Researcher: The target is a four-helix bundle protein from the Cyanobacteriota/Melainabacteria group, possibly just one domain of it, and the binder is a nanobody.

Target sequence: MGKKQKLYKLRANISSNVQQIKYLLEHCIFKSDDTLEKDILAEIALEKSEIISKMAEKIGRILNH

Starting nanobody: QVQLVESGGGSVQAGGSLRLSCAASGSLTRTYILGWFRQAPGKEREGVAALVVLIDLTYYANSVKGRFTVSLDNAKNTVYLQMNSLKPEDTALYYCAAFQRVLDPDGEPVVKSYWGQGTQVTVSA

Computed backbone of the complex, before any changes:
């Protein structure tokens, strides 16, 4: 997979994970009446934010080398 | 453990602005989601704004988009909610929340949320 193809795939995966976080916030975390449910769903959103952060670091490495 | 204290609530006429503050007593150095929630009398508590700190992602409920802005001042450990173009429908008790990844007794990561006591916002027609 060439450099340009790797960057497109990483950007697409970042976008997908961002949309999943937005979905969790809008339809689940913002609407739930249950603190434990909010905590569980926030854990999923935080895991996705970590995945996004790692993919952004990988993009930086590709662009610098 | 973090303790959260909201302030900045009050009464304002429709079209006015208020800035809510949420001072954290502990460090906000771990990965967090920071949020503002509100509850009007007889209604369920609802989220209005969130900040996913690690990736600097803000998100807003549709009812407040373009009017409210959430932000974090790391140096002061304070979360803000700037509320512009306020409407009577924004009248509610506003809560700050922090969703923090912590370790349970077995060393496994879990999320625990911490909530303030709330600050009242009243918007008159």
């Amino acid at each position: 997979m060439g450099k340009k193809q790797k960057l497109y795939k990483l950007r697409a995966n970042i976008s997908s994970n961002v949309q999943q976080i937005k979905y969790l916030l809008e339809h689940c975390i913002f609407k739930s009446d249950d603190t434990l449910e909010k905590d569980i769903l926030a854990e999923i959103a935080l895991e996705k934010s970590e995945i996004i952060s790692k993919m952004a670091e990988k993009i930086g490495r590709i662009l610098n080398h | 453990q973090v303790q959260l204290v909201e302030s900045g609530g009050g009464s304002v006429q429709a079209g006015g602005s208020l800035r809510l503050s949420c001072a954290a007593s502990g460090s906000l150095t771990r990965t967090y989601i920071l949020g503002w929630f509100r509850q009007a009398p007889g209604k369920e508590r609802e989220g209005v704004a969130a900040l996913v700190v690690l990736i600097d992602l803000t998100y807003y409920a549709n009812s407040v988009k373009g009017r409210f802005t959430v932000s974090l001042d790391n140096a002061k450990n304070t979360v803000y909610l700037q509320m512009n173009s306020l409407k009577p429908e924004d009248t509610a008790l506003y809560y700050c929340a922090a969703f923090q990844r912590v370790l349970d007794p077995d060393g496994e990561p879990v999320v625990k949320s911490y909530w303030g006591q709330g600050t009242q916002v009243t918007v008159s027609a």

Where is the site?

Modeller: It spans two target helices and their connecting loop, roughly Val18 to Ser53, mixing hydrophobic and charged side chains. The structures and binding effects we discuss are all computed, not measured. Numbering runs sequentially along each chain, without an antibody scheme. Each mutant is compared with the reference, the best design so far.

Researcher: Could replacing the binder's Ser113 with Asn cost it some grip?

Modeller: Yes, the predicted grip loosens greatly. In CDR3, Ser113 hydrogen-bonds to target Asp39 through both backbone and side chain. Asn bonds to target Asp34 instead, with the nanobody docked differently. The longer amide may not fit serine's close geometry.

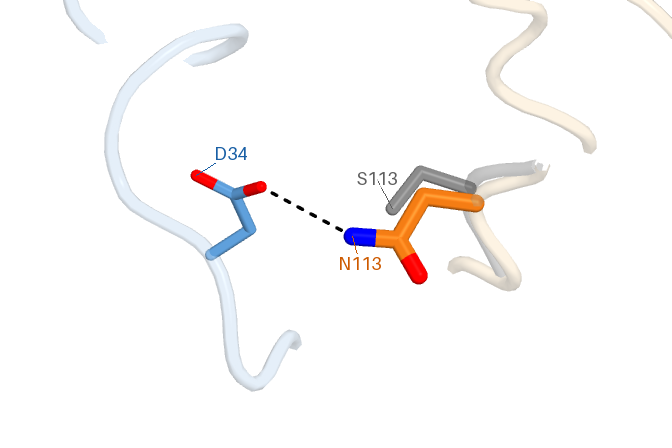
Ser113 to Asn near target Asp34, with the old binder laid onto the new pose, the old side chain gray, the new one orange and target residues blue. In every panel, a dashed line is a polar contact in that particular model; a bond that most other predictions lack is treated as absent in the text.

Researcher: Suppose I claim that Thr31 to Pro with Arg101 to His binds about as well as the reference. True or false?

Modeller: False; it is predicted to bind worse. Thr31 in CDR1 only grazes target Leu46, and Pro makes no lasting contact. Arg101 in CDR3 forms a salt bridge with target Glu50, whereas His lies against target Phe30 in a changed pose. Losing the charge could matter, but so could proline's rigidity.

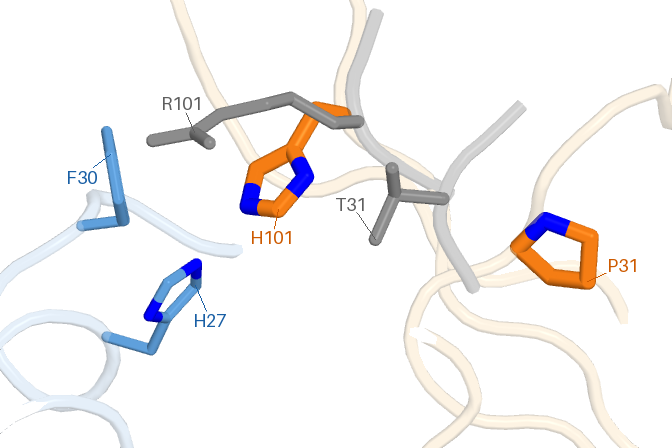
Arg101 to His and Thr31 to Pro near target His27 and Phe30, with the old binder laid onto the new pose.

Researcher: Does Ile33 to Val with Phe99 to Asn improve binding, or is it a liability?

Modeller: It's a large predicted liability, with no reliable docking. Binder Ile33 rests on target Ala42 and Leu46, and binder Phe99 on target Lys38 and Ala42. Both replacements remove hydrophobic bulk around that small alanine, probably leaving it poorly covered.

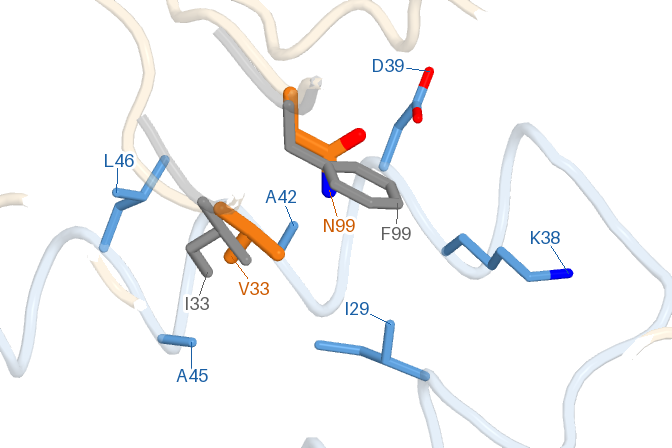
Phe99 to Asn and Ile33 to Val, laid onto the earlier pose around target Lys38, Ala42 and Leu46.

Researcher: How does Tyr32 to Trp with Val110 to Tyr rate: better, worse or equivalent?

Modeller: Equivalent, as modelled. Before and after, binder position 32 only brushes target Leu46, and position 110 target Glu43, so the extra bulk apparently finds little to hold. Binder Leu54 loses contact with target Ser49 at no evident cost.

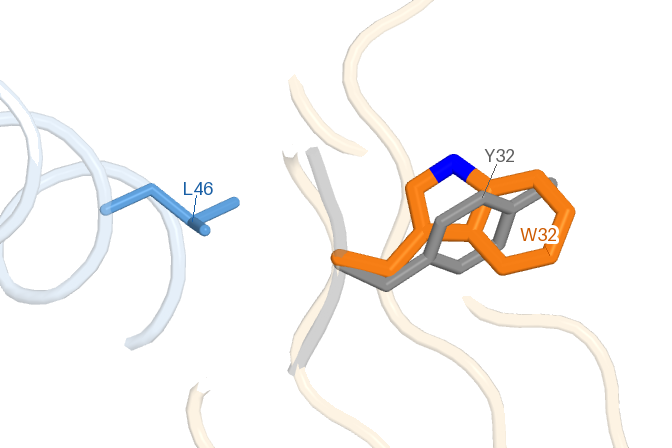
Tyr32 to Trp beside target Leu46.

Researcher: Could Val52 to Ala with Leu57 to Ile weaken the hold?

Modeller: Yes, the predicted hold is far weaker. In CDR2, Val52 skims target Ile21, Leu25 and Ser49, while Leu57 sits against target Val18 and Ile21. The mutant docks differently, with Ala52 near target Ile44 and Ile57 against Ile44 and Lys48. Either replacement might disturb the loop's shape.

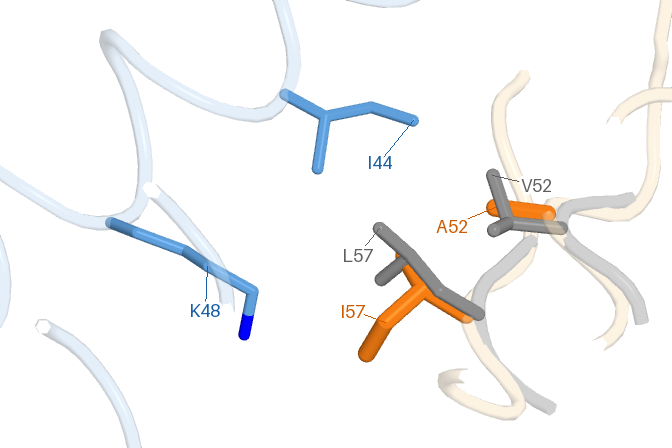
Leu57 to Ile and Val52 to Ala near target Ile44 and Lys48, with the old binder laid onto the new pose.

Researcher: True or false: Tyr59 to Trp with Phe99 to Tyr matches the reference?

Modeller: False; predicted binding is far worse. Binder Tyr59 lies across target Lys22, Leu25, Glu26 and Phe30. In a new pose, Trp59 meets target Ile40, Glu43 and Ile44, while Tyr99 leaves Lys38 and Ala42 for Asp34 and Glu37. Both form hydrogen bonds there, but the original site may not accommodate the wider ring or the added hydroxyl.

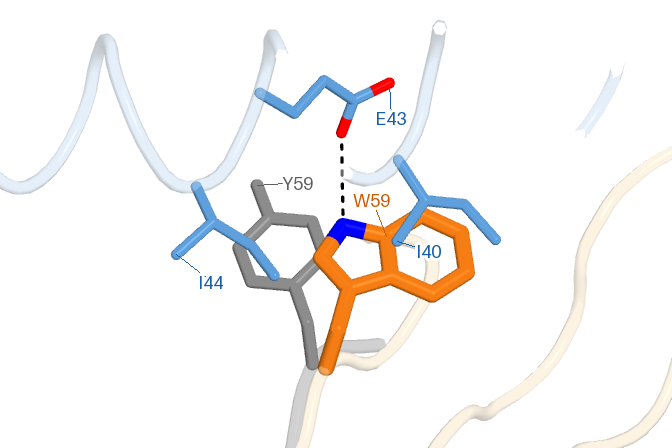
Tyr59 to Trp near target Ile40, Glu43 and Ile44, with the old binder laid onto the new pose.

Researcher: Is Tyr32 to Phe with Ala50 to Met a help or a liability?

Modeller: A severe predicted liability, leaving no dependable pose. Binder Tyr32 is peripheral, but Ala50 in CDR2 fits against target Leu25 and Phe30. I suspect methionine is too large there, though the pair cannot establish that.

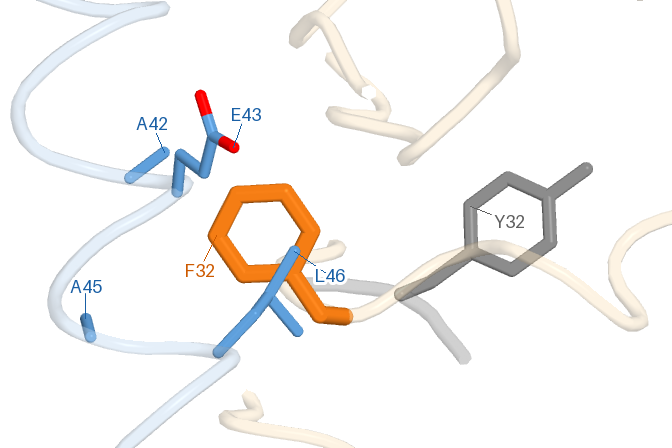
Tyr32 to Phe, laid onto the earlier pose near target Ala42, Glu43, Ala45 and Leu46.

Researcher: Evaluate Ile55 to Tyr with Leu57 to Trp: better, worse or equivalent?

Modeller: A far worse binder in the prediction, with no convincing placement. Binder Ile55 nestles against target Ser49 and Ile52, and Leu57 against Val18 and Ile21. Large aromatic rings may crowd this end of the helices.

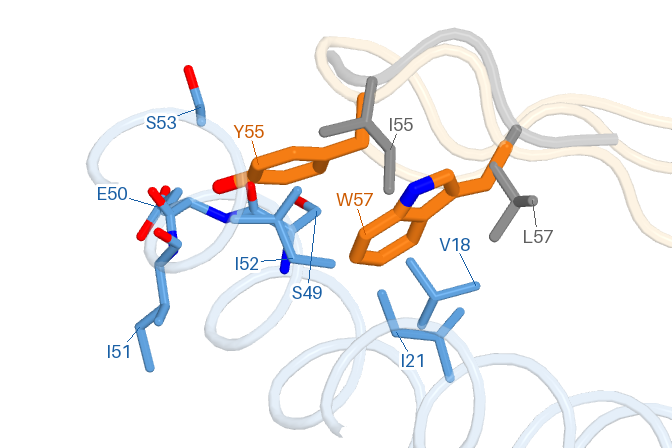
Leu57 to Trp and Ile55 to Tyr, laid onto the earlier pose near target Val18, Ile21, Ser49 and Ile52.

Researcher: Could Thr31 to Arg with Ile55 to Lys loosen the grip?

Modeller: Yes, sharply, in the prediction, and the docking is again uncertain. Binder Thr31 has little contact to lose, but Lys55 puts a flexible, charged chain where isoleucine meets target Ile52. That seems the likelier problem, although Arg31 may contribute.

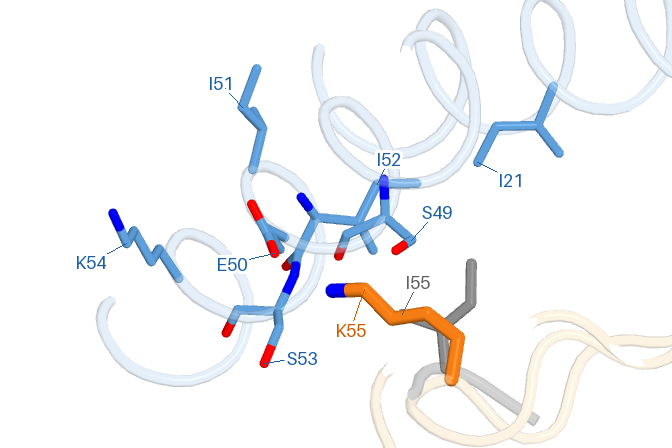
Ile55 to Lys, laid onto the earlier pose near target Ser49, Ile52 and Ser53.

Researcher: My claim is that Val110 to Met and the reference bind about equally. Is that true?

Modeller: True, by the prediction. Val110 in CDR3 just reaches target Glu43, and Met has no consistent contact. Together with the tyrosine mutant, this suggests the side chain contributes little.

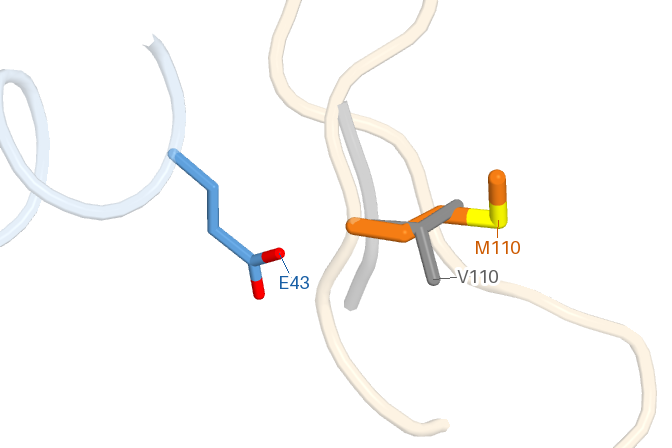
Val110 to Met near target Glu43.

Researcher: Does Ile55 to Leu improve binding or harm it?

Modeller: It greatly harms predicted binding. The nanobody docks differently, and position 55 leaves target Ser49 and Ile52 for Gln20, Tyr23 and Leu24. Leucine is just as large and similarly hydrophobic, so isoleucine's branching near the backbone seems important. Tyr and Lys lack that too.

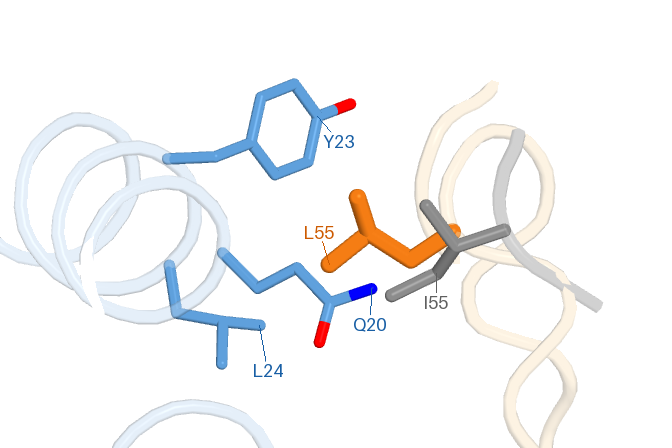
Ile55 to Leu near target Gln20, Tyr23 and Leu24, with the old binder laid onto the new pose.

Researcher: And Phe99 to Trp: better, worse or equivalent?

Modeller: A better binder, as computed, and the new reference. Trp keeps the contacts with target Lys38 and Ala42, extends to Ile29 and Asp39, and hydrogen-bonds to Asp39. Its indole offers a broader surface and an NH donor, which plausibly explains the gain. Binder Phe37 also picks up target Phe30, while binder Leu54 loses Ser49.

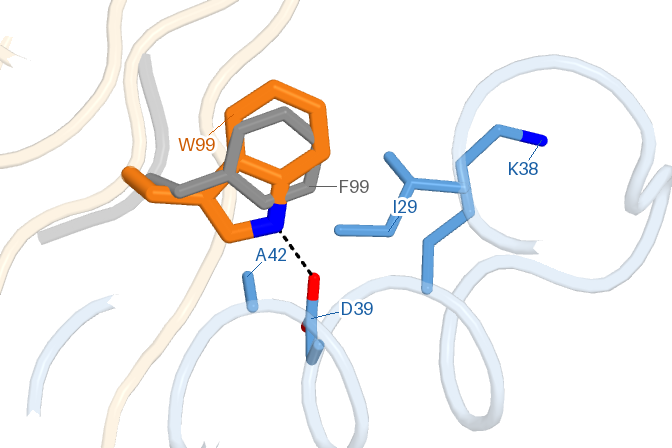
Phe99 to Trp among target Ile29, Lys38, Asp39 and Ala42.

Researcher: Could Thr31 to Asn with Arg101 to Lys cost some grip?

Modeller: No, the predicted grip tightens, and both replacements join the reference. Binder Thr31 has no stable contact here, while Asn lightly meets target Leu46 and Glu50. Lys101 keeps arginine's salt bridge to Glu50 and rests against it instead of Leu46. Binder Ser113 loses its backbone bond to target Asp39. The pair may fit better around Glu50, but neither can be credited alone.

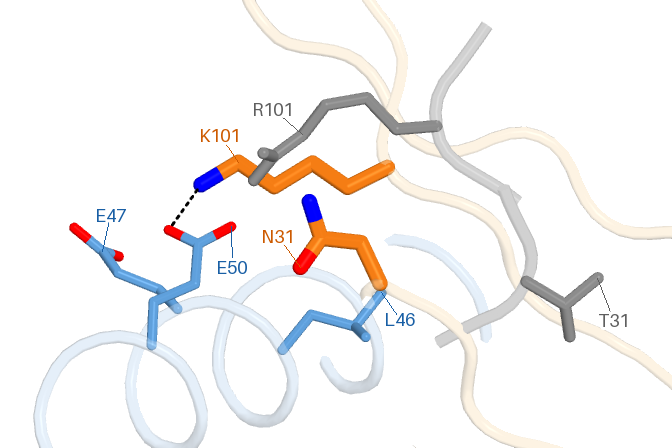
Arg101 to Lys and Thr31 to Asn near target Leu46, Glu47 and Glu50.

Researcher: True or false: Tyr32 to Phe with Leu54 to Val binds about like the reference?

Modeller: True, they are predicted to be about equal. Binder Phe32 brushes target Leu46 as Tyr does, and Val54 trades target Glu50 and Ser53 for Ser49. The reference stays. Tolerance of Phe32 here adds to the suspicion of Met50 earlier.

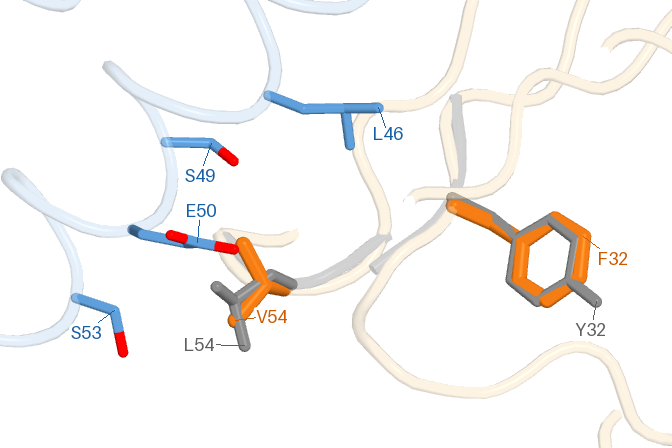
Leu54 to Val and Tyr32 to Phe near target Leu46, Ser49, Glu50 and Ser53.

Researcher: Is Trp99 to Phe with Pro109 to Gly an improvement or a liability?

Modeller: A large predicted liability. Phe keeps target Lys38 and Ala42 but gives up Ile29 and Asp39, hydrogen bond included, and binder Phe37 loses target Phe30. That reverses tryptophan's added contacts. Position 109 grazes target Glu43 either way, though glycine may also loosen CDR3.

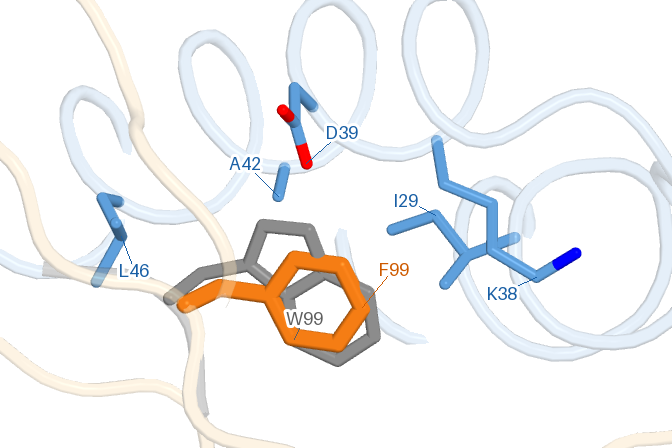
Trp99 to Phe near target Ile29, Lys38, Asp39, Ala42 and Leu46.

Researcher: Evaluate Tyr32 to Val with Leu57 to Gln: better, worse or equivalent?

Modeller: A better predicted binder, so both are carried forward. Val32 still only skims target Leu46, and Gln57 abandons target Val18 and Ile21. Binder Tyr59 gains target Ile21 but loses its hydrogen bond to Glu26, and both it and binder Ala61 lose Phe30. Framework Lys65 forms a salt bridge with target Glu26, while approaching the like-charged Lys22. This rearrangement may help, but the replaced residues' own contacts don't explain the gain.

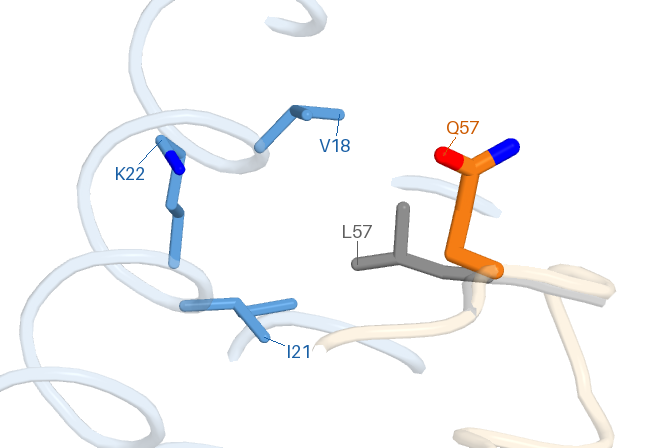
Leu57 to Gln near target Val18, Ile21 and Lys22.

Researcher: Could Ile33 to Thr weaken the grip?

Modeller: Yes, the predicted loss is large. Binder Ile33 covers target Ala42 and Leu46, whereas Thr hydrogen-bonds to target Glu37 in a different pose. Threonine keeps the branching but is smaller and polar, so this patch seems to need hydrophobic bulk, consistent with the Val33 mutant.

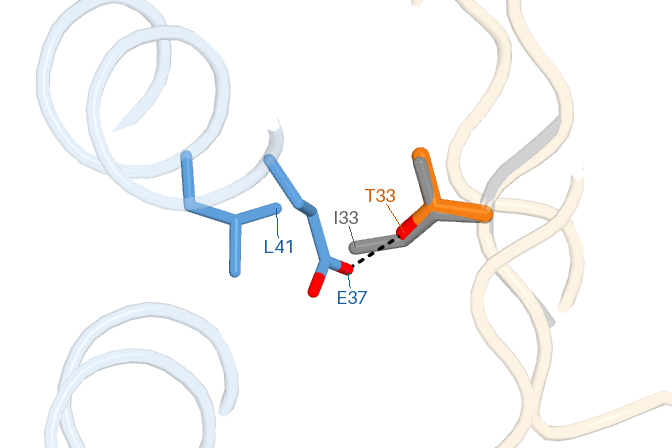
Ile33 to Thr near target Glu37 and Leu41, with the old binder laid onto the new pose.

Researcher: Which design is best overall?

Modeller: The one carrying Asn31, Val32, Gln57, Trp99 and Lys101. It is predicted to bind far better than the start, with a confidently modelled interface.

Final nanobody: QVQLVESGGGSVQAGGSLRLSCAASGSLTRNVILGWFRQAPGKEREGVAALVVLIDQTYYANSVKGRFTVSLDNAKNTVYLQMNSLKPEDTALYYCAAWQKVLDPDGEPVVKSYWGQGTQVTVSA

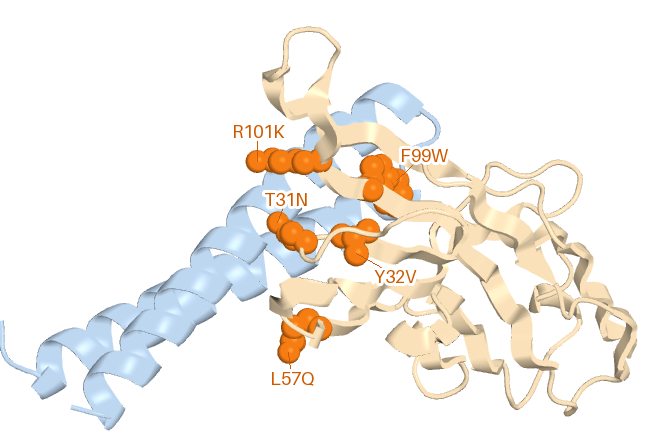
The final complex, with the target pale blue, the binder pale orange and side chains that differ from the start as orange spheres.

Researcher: What does this target want from a binder?

Modeller: The predictions favor a hydrophobic centre with well-placed polar partners. Binder Ile33 covers target Ala42 and Leu46, and Trp99 and Ser113 both hydrogen-bond to target Asp39. Binder Ile55 supplies the shape for target Ser49 and Ile52, small Ala50 and framework Phe37 meet target Phe30, and Tyr59 lies along target Ile21 to Glu26.

Around target Glu50, they favor Asn31 paired with Lys101. In the final model Asn31 hydrogen-bonds to Glu50, Ser49 and the Leu46 backbone, while the Lys101 salt bridge is no longer a clear feature. Binder positions 32, 54 and 110 look more forgiving, and position 57 need not be hydrophobic.

They argue against Thr33, Leu55 and Asn113, each damaging alone, and, less certainly, against smaller residues at 33 or 99 and added bulk at 50, 55 or 59. Even a conservative replacement can move the modelled nanobody off its site.